Fitting a nanobody to a DUF1508 domain

Strands and loops that mix oily side chains with charged ones pose a chemical problem: a binder has to cover the greasy parts without stranding a charge or polar group away from water. The target here, a DUF1508 domain-containing protein from an unclassified Apibacter, offers such a surface. All structures and binding outcomes below are computational predictions, not measurements.

The target sequence: MKHSANKKKFYFEIHTDEAELTDLNYRFYFDLIDEKGKILLKSWQFTNKTNCRNGIKTVIRNSKNEDRFEVEKIYDQKWMVRMKTVNSKTIAIIPKEFDTEEEAKNFIEDLKSLTLETPVVDNTKIKN

The starting binder, a 126-residue nanobody: QVQLVESGGGLVQPGGSLRLSCAASGSDFSTSLHGWYRQAPGKQRELVAHINFVGITHYADSVKGRFTISRDNAKNTVYLQMNSLKPEDTAVYYCNEYTLKWAGGGRSGGGSDNSWGQGTQVTVSS

In silico complex, binder last:
């Protein structure tokens, strides 16, 4: 069997939300970004960077299992994809709204290319 | 409990403008999805405009170029700017919020649910 090596170049980007918009100490999150700079996936929030980095590993592991995704019609002719825990809590959302269920499922297949070698950029670093 | 309160409806002449507002409370507004729907008498409710939490918008073909959806996270408010109004735009307009269930806890740890306002009447007539 032959798999075409499709070189989709994704990277994760860690951010901090130090804005005064939240009453909670959940300040870190990550985005998955494609080669064109579009956000493909946005994570839930974390209280520290270590948990945020572990969250990236969780997303990579869950990306291999279609049962960790929910494909849901959200309004007329639009579909949303979210990544979920076994208890159906959202751990990431795909910002793109899909025109068909099939398009959404094809996008999920593309996410299976994520590995622990996927680059991670930390945009929260303070100089030292 | 999410509560949505619409305002800004009314009677306007063809070609006029209105701005609808939807004030939300009890939700994680900035990480939710928002939309405006409308229902004319004897017709099914239809999507008018939608905005997701990263600002991506979608419009029904019948309103493209005339209506603009926006939101203000600091005020927990969604807006619909309606320009060049036509008699065919006459309907009750409803605000919608789709609240996500997030694993991280806090306010976003609630259920994934659709919430609806009670609606505001828009009438376009001479």

Numbering runs sequentially along each chain, with no antibody scheme. Substitutions are always in the binder, and each design is built from and compared with the running best.

We begin in CDR3 with Y98H/L100F. Y98 hydrogen-bonds to target E72 and lies against M80, while L100 rests on target M80 and I93. Is this variant predicted to retain less affinity than the starting binder? No, it holds more, and becomes the running best. H98 only grazes E72, but F100 adds target T90 to the leucine's contacts, and binder A103 now meets target W44. The broader ring may cover the strands better, though neither substitution is tested alone.

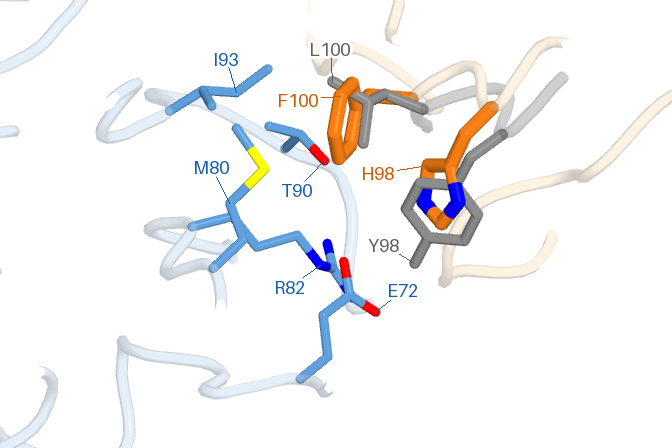
Y98H/L100F near target E72, M80, T90 and I93, with old side chains in gray, new ones in orange and target residues in blue. Each close-up shows one of several predicted models, with close polar atoms joined by dashes; the text counts only contacts that most of the models share.

In CDR2, H50 sits against target Y75, N52 hydrogen-bonds to E97 and the backbone of P95, and I56 brushes target residues 95 to 97. What is the expected outcome of H50K/N52I/I56K? Probably much diminished binding. No reliable pose emerges. Trading away a ring and a hydrogen-bonding amide while adding two charges may be more than this patch tolerates.

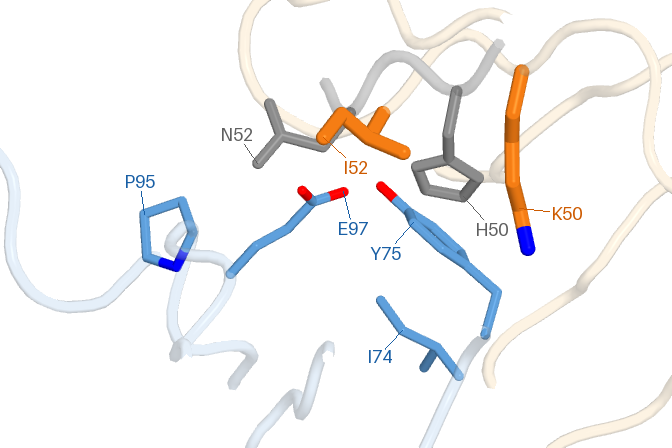
H50K and N52I near target I74, Y75, P95 and E97.

N52K/G109V replaces the same asparagine, along with a CDR3 glycine that only skims target K89. True or false: this would boost predicted affinity. False; it falls steeply, and the binder's placement becomes uncertain. Lysine might seem a natural partner for target E97, but it may be too long here, or valine may restrict a loop that needs glycine's flexibility.

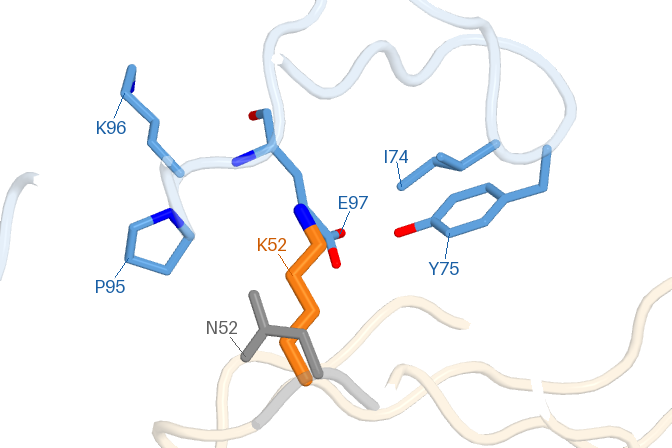
N52K, laid onto the earlier design's pose, near target Y75, P95, K96 and E97.

V54, in CDR2, rests on target P95. If V54F were made, would modelled binding suffer? Yes, badly, and no convincing pose remains. Aromatic rings often pack well on proline, so the likely difficulty is fitting this one into the loop as it currently stands.

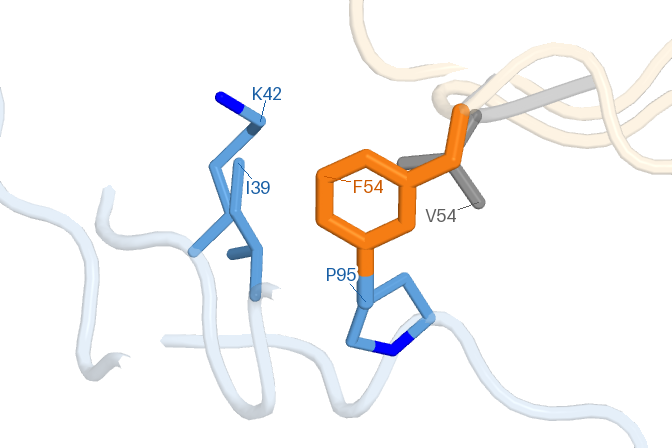
V54F near target I39, K42 and P95.

K101N changes a CDR3 residue whose backbone hydrogen-bonds with target T90. Is the variant predicted to retain less affinity than the running best? No, it holds more, and we keep it. The backbone bonds persist. Elsewhere, binder L33 gains contact with target Y75 and H50 bonds to E97, while H58 leaves Y75 and F100 leaves M80. Removing a positive charge beside target K89 may help, though the contacts give no clear explanation.

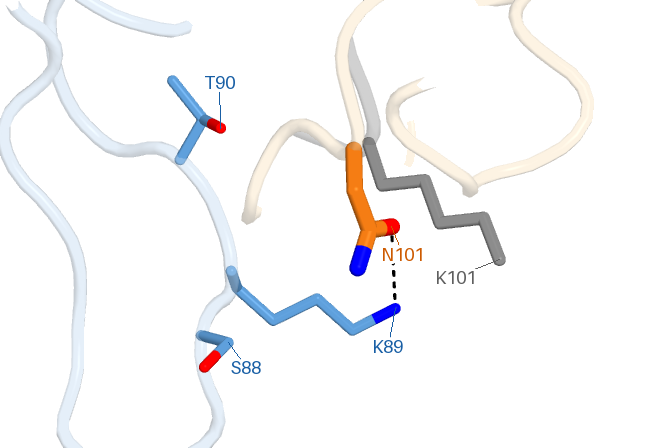
K101N near target S88, K89 and T90.

In CDR1, L33 now nestles against target I74, Y75 and M80, while G35 has no lasting contact. What is the expected outcome of L33D/G35S? Probably far weaker binding. Neither new residue engages the target steadily, and among other shifts, binder H98 loses a hydrogen bond to target E72. The likeliest cause is that aspartate, short and charged, cannot replace leucine on a hydrophobic patch.

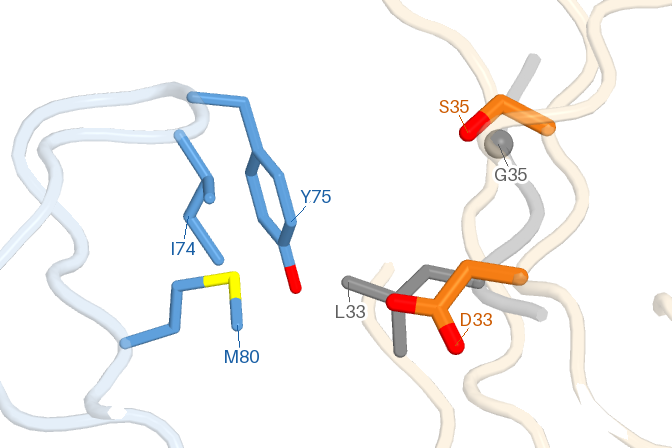
L33D/G35S near target I74, Y75 and M80.

H58D/N101I alters a CDR2 histidine that leans on target K78 and the asparagine whose backbone pairs with T90. True or false: this would raise predicted affinity. False; it drops sharply, leaving no dependable pose. Any attraction between aspartate and K78 seems insufficient. Losing the ring or putting a branched, oily residue at 101 could each be responsible.

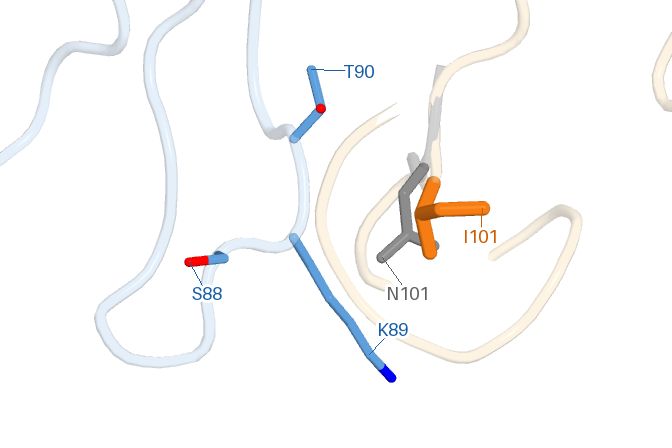
N101I near target S88, K89 and T90.

I51W/H58F enlarges two CDR2 residues: I51, whose backbone hydrogen-bonds to target Y75, and the histidine against target K78. Would modelled binding suffer? Yes, greatly. W51 only grazes Y75, F58 only grazes Q77, and binder F53 comes off target P95. Position 51 usually faces into a nanobody's core, so tryptophan may distort the loop from beneath.

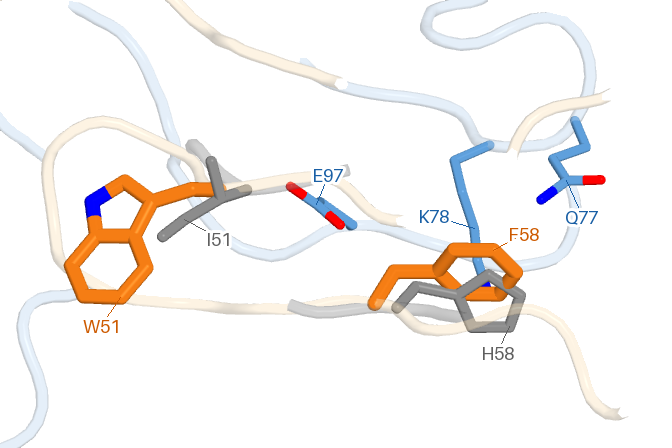
I51W/H58F near target Q77, K78 and E97.

N52D/V54A revisits the asparagine bonded to target P95 and E97 and the valine resting on P95. Is this variant predicted to retain less affinity than the running best? Yes, far less, and its pose is unresolved. Aspartate cannot donate the amide's hydrogen bonds and may repel E97, while alanine offers the proline less surface.

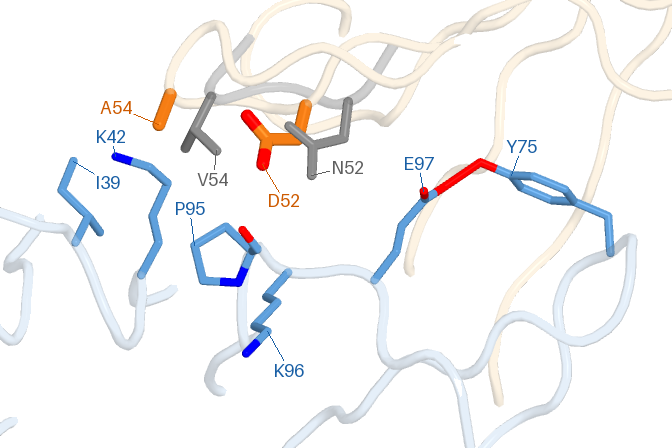
N52D/V54A near target K42, Y75, P95 and E97.

H34 in CDR1 lightly touches target Y75, the I51 backbone bonds to that tyrosine, and F53 in CDR2 spreads across target K42, I93 and P95. What is the expected outcome of H34T/I51L/F53K? Probably a large loss of binding, with no trustworthy pose. Replacing a well-packed ring with a positive charge beside K42 is the obvious suspect, although the other two substitutions may contribute.

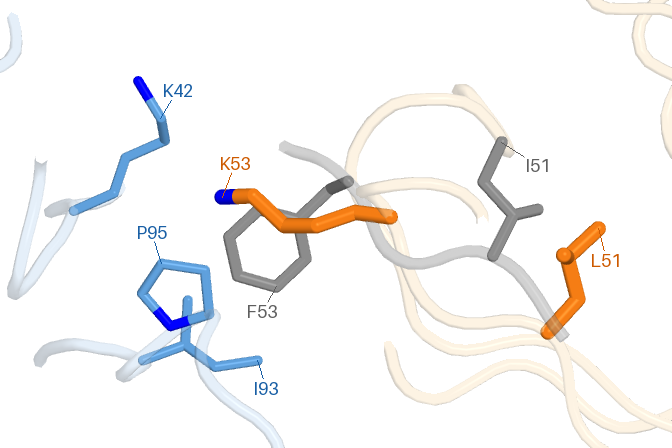
I51L and F53K near target K42, I93 and P95.

T31R/A103K lengthens two side chains. T31 in CDR1 has no steady partner, while A103 in CDR3 touches target W44 and pairs with the T90 backbone. True or false: this would boost predicted affinity. True, it goes up, and both substitutions carry forward. R31 hydrogen-bonds to the backbone of target S43 and lies against W44 and Q45. K103 keeps the alanine's contacts and adds I91. Both long side chains plausibly lay their hydrocarbon stems on the target while their charges stay near water.

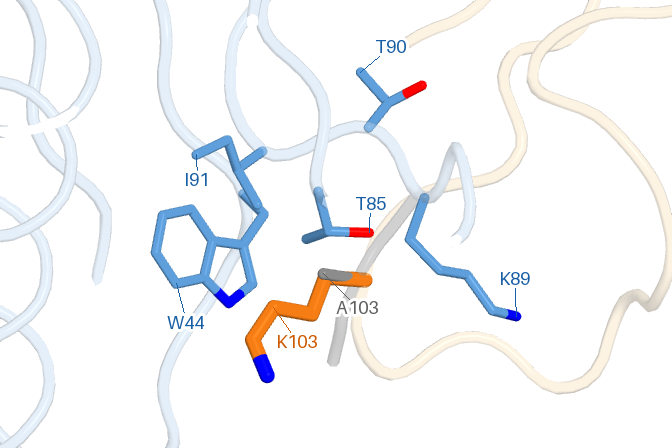
A103K near target W44, T90 and I91.

F53E/R107W/G111D replaces the ring on target K42, I93 and P95, plus two CDR3 residues whose backbones bond to target K89 and T90, respectively. Would modelled binding suffer? Yes, severely, and the binder finds no clear position. Glutamate could pair with K42 but is a poor cover for I93 and P95. The CDR3 substitutions may also disturb that loop's shape.

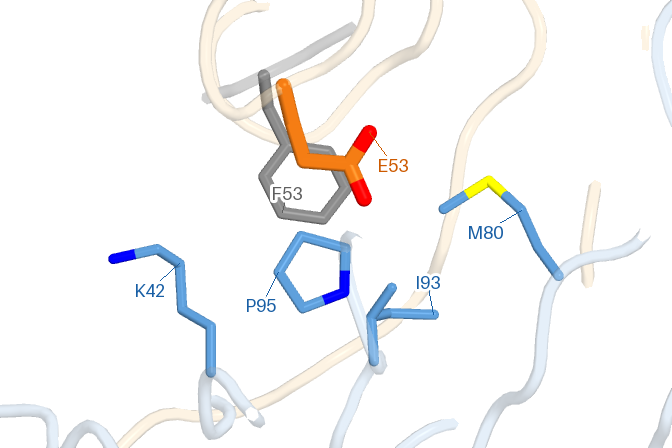
F53E, laid onto the earlier design's pose, near target K42, I93 and P95.

Within CDR2, N52 still bonds to target P95 and E97, V54 rests on P95, and T57 has no steady contact. Is N52T/V54F/T57I predicted to retain less affinity than the running best? No, it holds more, and takes over. T52 merely brushes E97 and I57 stays out of contact, but F54 spans target M80, I93 and P95. Binder L47 and H58 pick up target Y75 and I56 meets E97, while L33 leaves Y75, F53 leaves P95 and H50 loses its bond to E97.

So the asparagine's bonds are dispensable here, and the V54F that fares so poorly alone now belongs to an improved design. Threonine may let the loop settle around the ring, but I57 and the substitutions adopted in between could matter too.

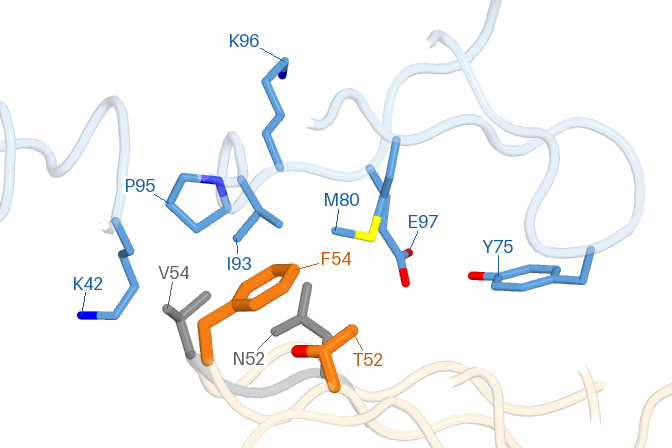
N52T and V54F near target M80, I93, P95 and E97.

In CDR3, N101 now packs against and hydrogen-bonds to target K89 while pairing with the T90 backbone, and W102 touches target S43, W44, T90, A92 and I93. What is the expected outcome of N101T/W102L? Probably diminished binding. The pose shifts: T101 lands on W44, L102 has no steady contact, and binder R31 ends up near the like charge of target K42. Leucine is probably too small for the tryptophan's space, though threonine may share the blame.

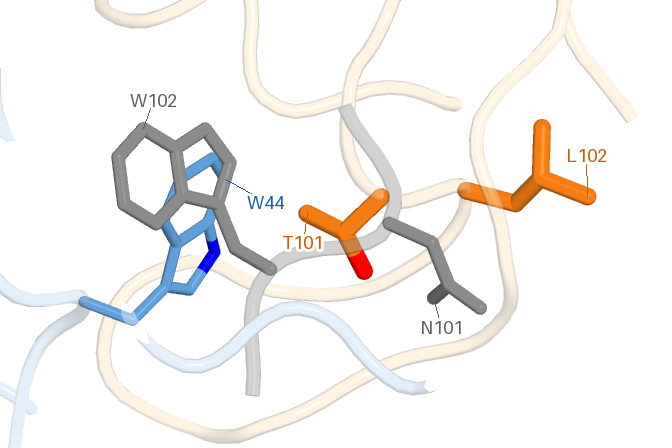
N101T/W102L near target W44, with the old binder laid onto the new pose.

F53L/F54W changes both CDR2 rings, the first on target K42 and I93, the second on M80, I93 and P95. True or false: this would increase predicted affinity. False; it falls a long way. L53 has no stable contact, W54 keeps I93 and P95 but misses M80, and binder L33, I56 and W102 each lose a contact. Shape apparently matters here as well as greasiness.

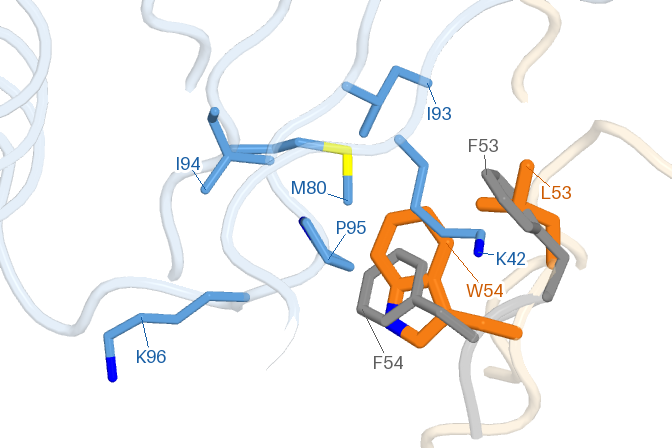
F53L/F54W near target K42, M80, I93 and P95.

The overall best therefore carries T31R/N52T/V54F/T57I/Y98H/L100F/K101N/A103K. It has a confidently modelled interface and is predicted to bind far better than the start.

Its sequence: QVQLVESGGGLVQPGGSLRLSCAASGSDFSRSLHGWYRQAPGKQRELVAHITFFGIIHYADSVKGRFTISRDNAKNTVYLQMNSLKPEDTAVYYCNEHTFNWKGGGRSGGGSDNSWGQGTQVTVSS

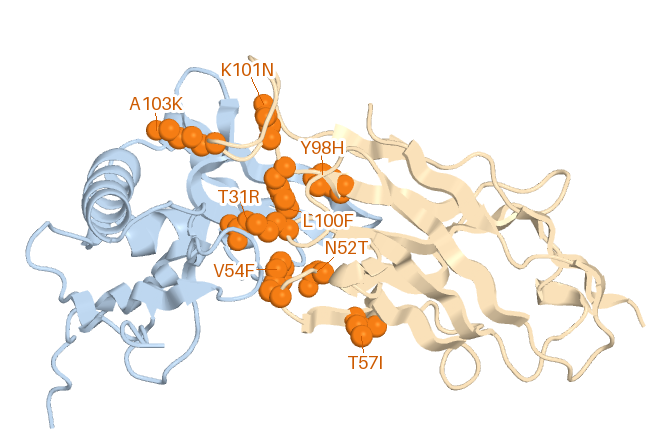
The final complex, with the target pale blue, the binder pale orange and side chains that differ from the start as orange spheres.

For this target, the predictions favor aromatic cover centered on its I93: phenylalanines at binder positions 53, 54 and 100, and tryptophan at 102 reaching toward target W44. The ring at 54 depends on context and appears in an improved design only alongside T52 and I57. Binder L33 supplies hydrophobic contact with target I74 and M80, while L47, H50 and H58 gather around Y75.

Around that core, the predictions favor backbone pairing of binder 101 and 103 with target T90, a small amide at 101 beside target K89, and long basic side chains at 31 and 103 near the target's 43 to 45 stretch. In the final model, binder H98 and S112 provide polar partners for target E72, with S112 also bonding to R82.

The predictions disfavor designs that put a charge at binder 33, 52 or 53, shrink the rings at 53 or 102, or place tryptophan at 51 or 54. Each of those substitutions comes bundled with others, so they are cautions rather than firm rules.